The site on this AraC-type arabinose-binding/dimerisation domain-containing protein, from unclassified Betaproteobacteria, posed a problem of mixed chemistry. Leucines and phenylalanines lay among acidic and basic side chains, so a nanobody had to cover nonpolar surface while accommodating the charges around it. All structures and binding effects described here were computed, and none was measured in a laboratory.

Target sequence: MDNDLKIVRREQSARSRQHRGVLTQVIFECDALEVLRTEMDAGSAFDSLEFGDFSAVHFVIGGTPVFRTQHQSADLMPGDSIIFNDERPYTILNGAPSRSVILSILFKTFVTETRA

Starting nanobody: QVQLQESGGGLVQAGGSLRLSCAASGTTVSKNVNGWYRQAPGKEREFVAAIKIRGKILYADSVKGRFTISRDNAKNTVYLQMNSLKPEDTAVYYCAVIVREEFRGFGPRYWGQGTQVTVSS

Predicted starting complex, target first:
Amino acid sequence: MDNDLKIVRREQSARSRQHRGVLTQVIFECDALEVLRTEMDAGSAFDSLEFGDFSAVHFVIGGTPVFRTQHQSADLMPGDSIIFNDERPYTILNGAPSRSVILSILFKTFVTETRA
Amino acid sequence: QVQLQESGGGLVQAGGSLRLSCAASGTTVSKNVNGWYRQAPGKEREFVAAIKIRGKILYADSVKGRFTISRDNAKNTVYLQMNSLKPEDTAVYYCAVIVREEFRGFGPRYWGQGTQVTVSS
């Protein structure tokens, strides 16, 4: 048995992708679920459309990012969690000069096909 | 690689209609998230509409009921039908695609060059 313990090191580049000041590491994936660690440089952002058809729960590990939709904005602190419905896109923005670190769980919801 | 070309912009009277098209190459629209954004002078680019991979559609509240996003998979093209246009709809409109079919986590986003829509009162 060769998989009793798996450690995903922070510095492992093979499981990481950098895009527009956002460094994303895939910690775990299967068909239904992806777990991501995301490091955000000052001024960087990601939005919910970048997850494709996945929904997400986000956990703020470090920094003070901002959750933003068309209608609302909320300042976040380490320890905060974000649960949002799929009614509209949202953005997570690091407007602070220091890094933000976010753990995200991406998951599929039921998608009702249009019958018309 | 991935290229997006918008067309269909122009000048129209308030209350009028326009249909924007976004022809894609280097990717398949039916396997991606497709979206429209707009940017008025002096303002940030804002979300207008999106159609997700399995067909869920989202609209900005300011356009809901007036604009319709759709795609034609055979033509690899995304559309934005804009009805009941208002002067505040005046902007450069950009199509975007978020390519998820081969990526985990955040999919990369590609942009078109934009098409001007001007709505006169």

Residues are numbered sequentially along each chain, without an antibody numbering scheme. In the starting model, the nanobody's CDR2 met target D53 and D86, while its CDR3 reached target R17, E34 and the helical residues L49 to F51. Each design was built on and compared with the reference, the best design up to that point.

The substitution of F to V at position 106, in CDR3, was predicted to be damaging. The phenylalanine had lain against target V22, T24, T38, F46, E50 and F51. Valine kept the backbone hydrogen bond to target R17 but touched only E50 and F51, and was probably too short to fill the pocket.

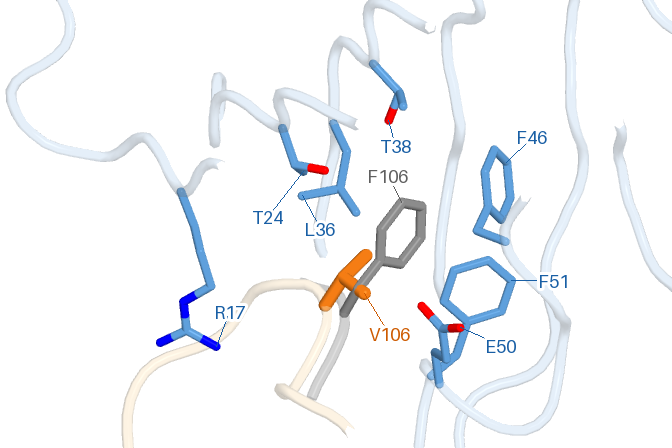
F to V at position 106 near target T38, F46 and F51, with the old side chain gray, the new one orange and target residues blue. Only one of the repeated predictions is pictured each time, with dashes for its possible hydrogen bonds; only those that persist from model to model count as bonds in the text.

Changing I to T at position 98, R to I at 100, G to E at 105 and R to N at 109 was computed to be strongly unfavorable. No reliable binding arrangement emerged. The original residues had supplied packing on target L49 and salt bridges to target E34, D47 and E50, but no single loss could be blamed.

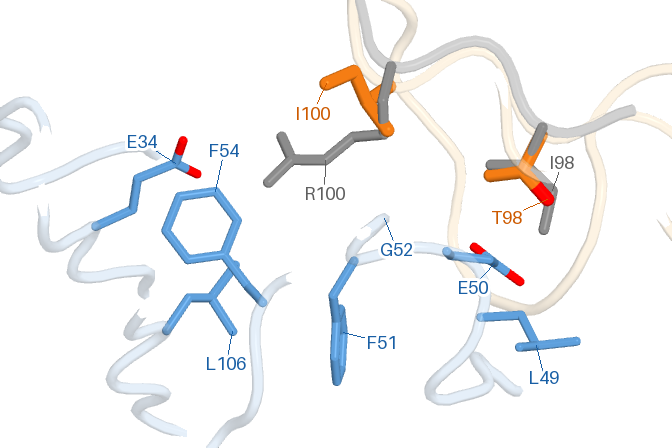
R to I at position 100 and I to T at 98, overlaid on the reference pose near target E34, L49 and F51.

F to M at position 106 was predicted to be tolerated, leaving the reference unchanged. Methionine reached nearly the same target residues as phenylalanine, including T38 and F46. A long nonpolar chain could apparently stand in for the ring.

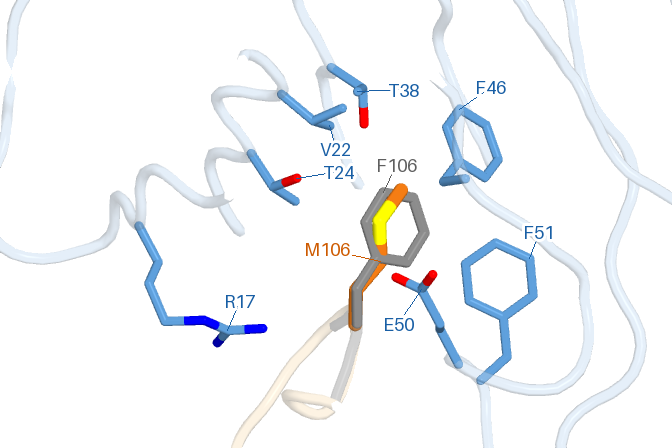
F to M at position 106, with target V22, T38, F46 and F51.

The change from P to L at position 108, also in CDR3, was predicted to be advantageous. Proline had only grazed target R17, whereas leucine packed against both R17 and H19. The arginine stem and histidine ring offer surface for a nonpolar partner, which plausibly explained the gain. This design became the reference.

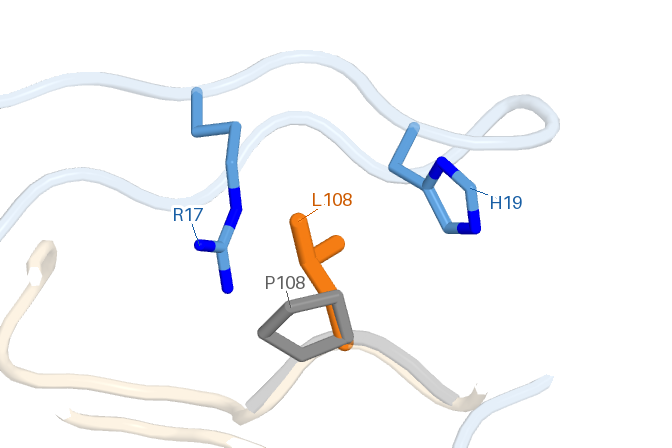
P to L at position 108, with target R17 and H19.

Together, R to Y at position 100, G to E at 105, F to W at 106 and R to Q at 109 were predicted to be severely damaging. Salt bridges to target E34 and D47 disappeared. The new glutamate paired with target R15 but also sat near target E29 and E34, where repulsion may have added to the cost.

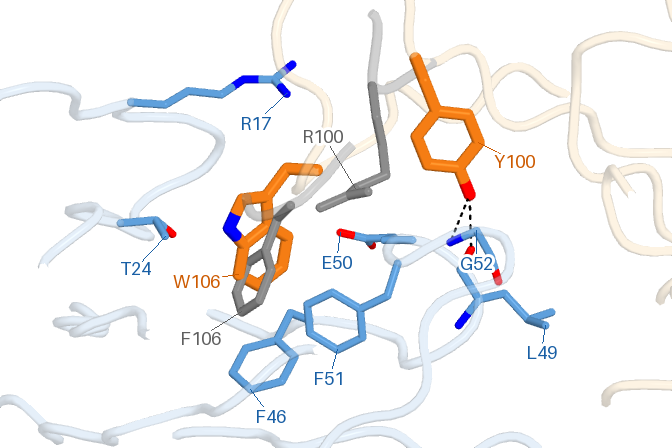
F to W at position 106 and R to Y at 100, with target F46, L49, E50 and F51.

A design carrying K to S at position 52, G to R at 55, R to N at 104 and R to H at 109 was computed to be highly unfavorable. Hydrogen bonds replaced the salt bridges from nanobody positions 104 and 109 to target E29 and D47, and packing on target D53 and L49 diminished. The arginine at 55 found no lasting partner to compensate.

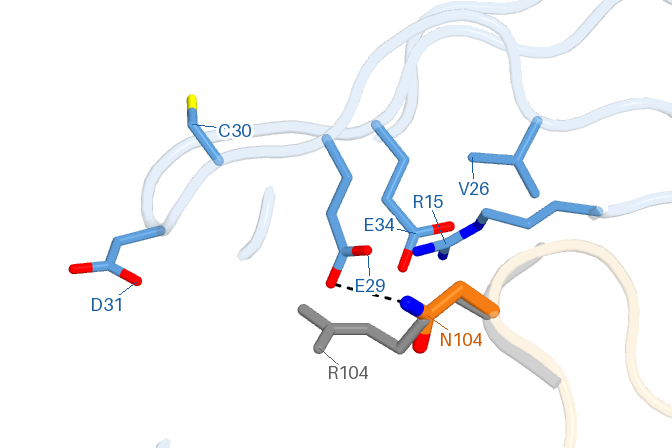
R to N at position 104, with target E29 and E34.

On its own, F to W at position 106 was predicted to be damaging. Tryptophan added hydrogen bonds to target T24 and T38 and still touched F46 and F51, although it left L36. The contacts did not clearly explain the result, but the larger, more polar ring may have fitted less well.

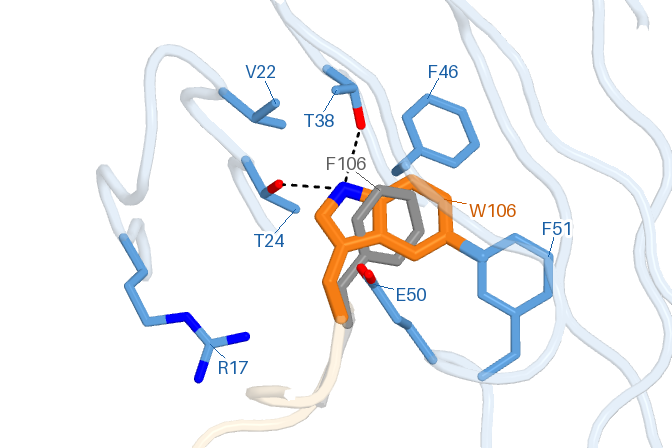
F to W at position 106, with target T24, T38, F46 and F51.

The combination of I to P at position 53, E to D at 101, F to W at 103 and R to F at 104 was computed to be favorable. Nanobody position 104 gave up its salt bridge to target E29 and packed along target R15, S16 and R17, which position 103 had previously covered. The backbones of nanobody E102 and W103 now hydrogen-bonded to R15. Proline lost a backbone hydrogen bond to target D53, and the aspartate made little contact. A better fit of CDR3 along the target strand was a possible cause, and all four substitutions entered the reference.

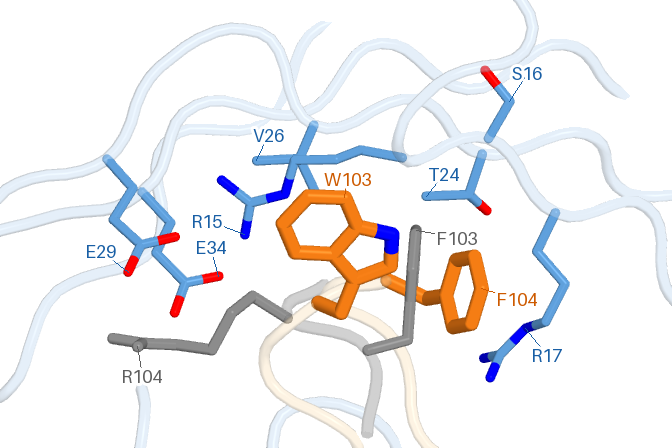
R to F at position 104 and F to W at 103, with target R15, S16, R17 and E29.

Reverting P to I at position 53, along with R to M at 100, F to I at 106 and L to I at 108, was predicted to be damaging. The backbone hydrogen bond to target D53 returned, but methionine could not keep the salt bridge to target E34, and isoleucine at 106 did not reach target F46.

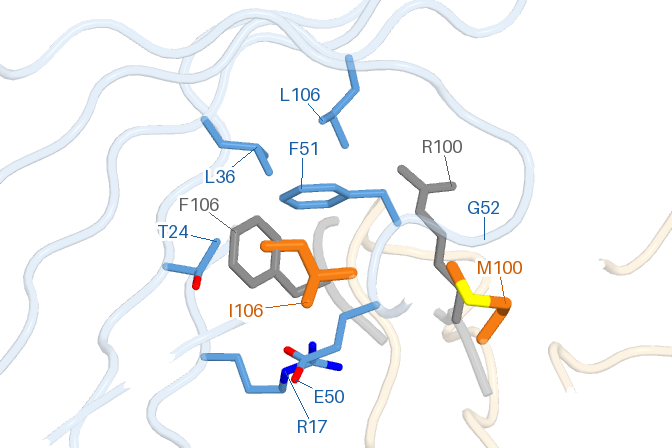
F to I at position 106 and R to M at 100, with target T24, L36 and F51.

Pairing R to F at position 100 with F to V at 106 was computed to be unfavorable. The salt bridge to target E34 was lost, and valine fell short of target T24, L36 and F46. Since valine alone had already been predicted to be damaging, the arginine's contribution remained uncertain.

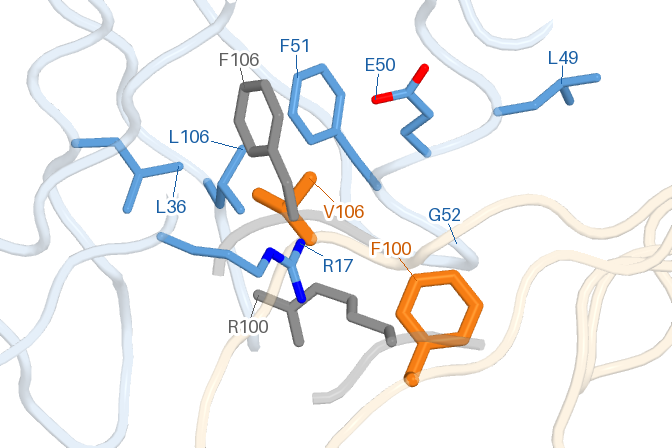
F to V at position 106 and R to F at 100, with target L36, E50 and F51.

L to I at position 108 was computed to be neutral and was not retained. Both isomers packed on target R17 and H19, suggesting that nonpolar bulk mattered more there than the point of branching.

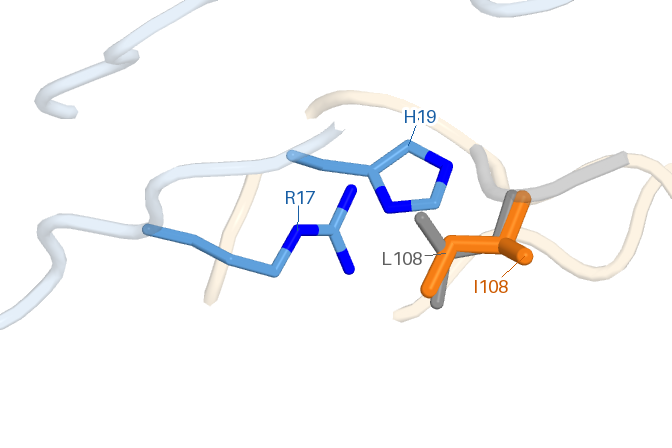
L to I at position 108, with target R17 and H19.

W to Q at position 103 with F to Y at 106 was predicted to be damaging. Glutamine preserved the backbone hydrogen bond to target R15 but not the packing against it. Tyrosine kept the phenylalanine's contacts and added a hydrogen bond to target T38. Either the lost packing or the cost of burying a hydroxyl could have been responsible.

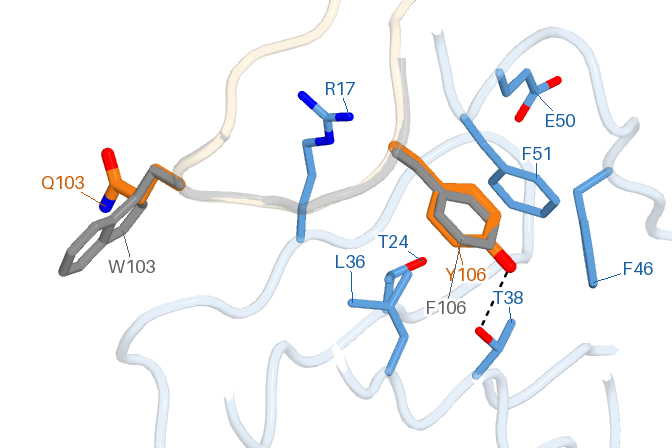
F to Y at position 106 and W to Q at 103, with target T24, T38 and F46.

Exchanging I to T at position 57 and W to Y at 103 was predicted to be tolerated, and the reference stood. Position 57, in CDR2, had scarcely met the target. Tyrosine lay against target R15 as tryptophan had, and its extra hydrogen bond to that residue's backbone brought no evident benefit.

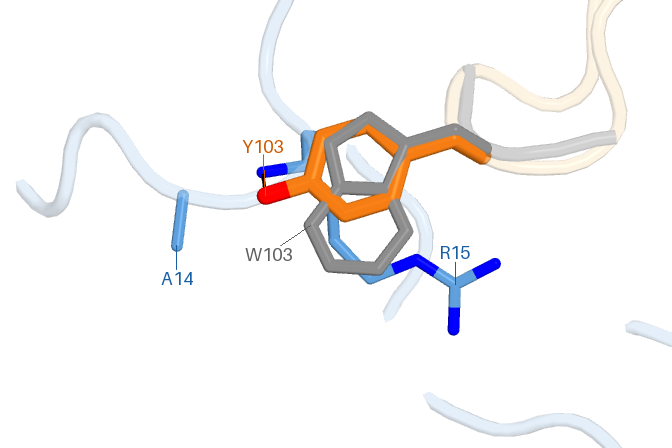
W to Y at position 103, with target A14 and R15.

R to K at position 54 with R to F at 109 was predicted to be advantageous. Lysine kept the contacts with target D53, without the arginine's close approach to the positive target K108. Phenylalanine traded a salt bridge to target D47 for packing on D47 and E50. Reduced repulsion, added surface coverage or both may have helped, and the pair was carried into the reference.

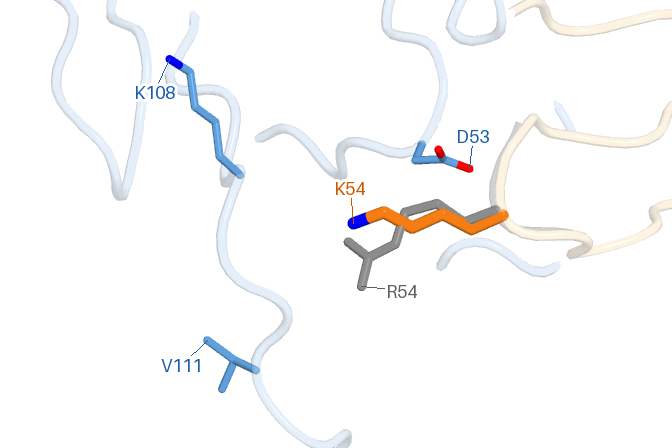
R to K at position 54, with target D53 and K108.

G to S at position 105 with F to Y at 109 was computed to be unfavorable. The new hydroxyls hydrogen-bonded to target E34 and D47, respectively, but nanobody I98, F104 and F106 lost packing on target L49, R15 and E50. Glycine had sat close to target V26, E34 and L36, so even a small side chain may have displaced the loop, although its effect was not isolated.

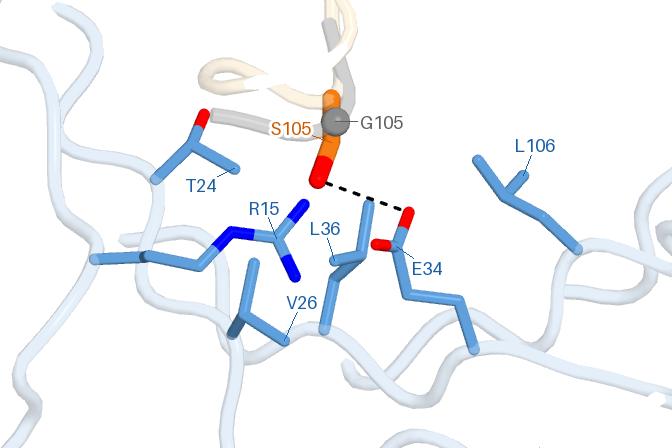
G to S at position 105, with target V26, E34 and L36.

Restoring W to F at position 103 was computed to make little difference, so tryptophan stayed. The backbone hydrogen bond and packing at target R15 persisted. This suggested that tryptophan itself had not driven the earlier four-substitution gain.

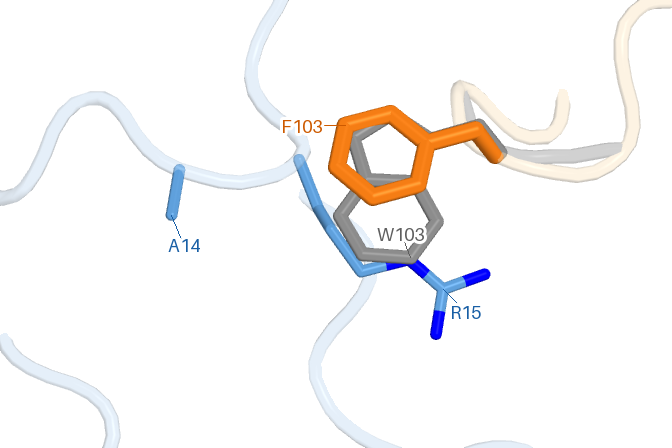
W to F at position 103, with target A14 and R15.

The set of I to K at position 98, F to W at 104, G to R at 107 and L to E at 108 was predicted to be severely damaging. The complex could not be modelled with confidence. Charges had replaced nonpolar residues lying against target L49, R17 and H19, as well as the glycine whose backbone hydrogen-bonded to that of target E50. Any of these could have disrupted the fit.

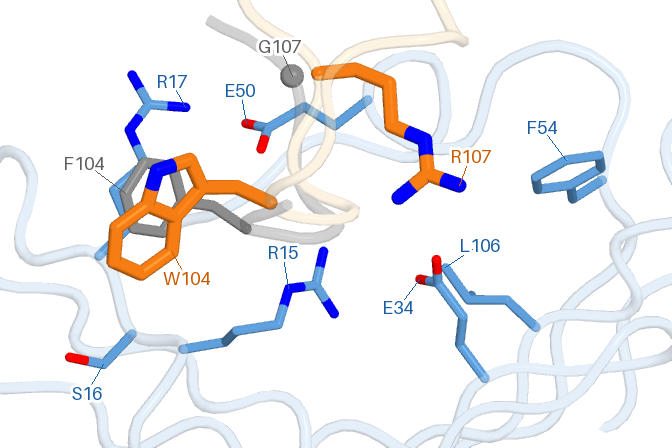
F to W at position 104 and G to R at 107, with target R15, R17 and E50.

The best design overall carried P53, K54, D101, W103, F104, L108 and F109. It was predicted to be far more favorable than the starting nanobody, with a confidently modelled interface.

Final nanobody: QVQLQESGGGLVQAGGSLRLSCAASGTTVSKNVNGWYRQAPGKEREFVAAIKPKGKILYADSVKGRFTISRDNAKNTVYLQMNSLKPEDTAVYYCAVIVRDEWFGFGLFYWGQGTQVTVSS

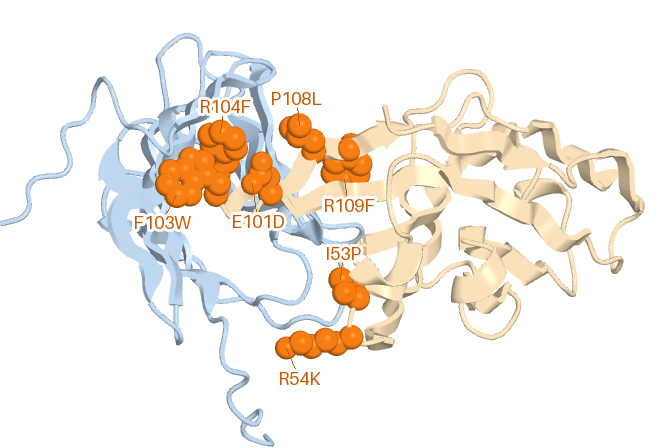
The final complex, with the target pale blue, the nanobody pale orange and side chains differing from the start as orange spheres.

The predictions favored an interface carried largely by nonpolar CDR3 side chains, even against charged target residues. Single substitutions gave the firmest guidance. Nanobody position 106 needed phenylalanine or methionine against target F46 and F51, position 108 suited leucine or isoleucine against target R17 and H19, and position 103 accepted different aromatic rings beside target R15. Combined substitutions supported, less directly, phenylalanine at 104 along target R15 to R17, phenylalanine at 109 over target D47 and E50, and lysine at 54 beside target D53.

The favored designs also kept nanobody I98 on target L49, R100 paired with target E34, and glycines at 105 and 107, although none was tested alone. The predictions argued against valine or tryptophan at 106 and, more tentatively, against new charges in the closely packed parts of CDR3. Extra side-chain hydrogen bonds repeatedly brought no predicted gain, so close nonpolar fit appeared to be the better guide at this site.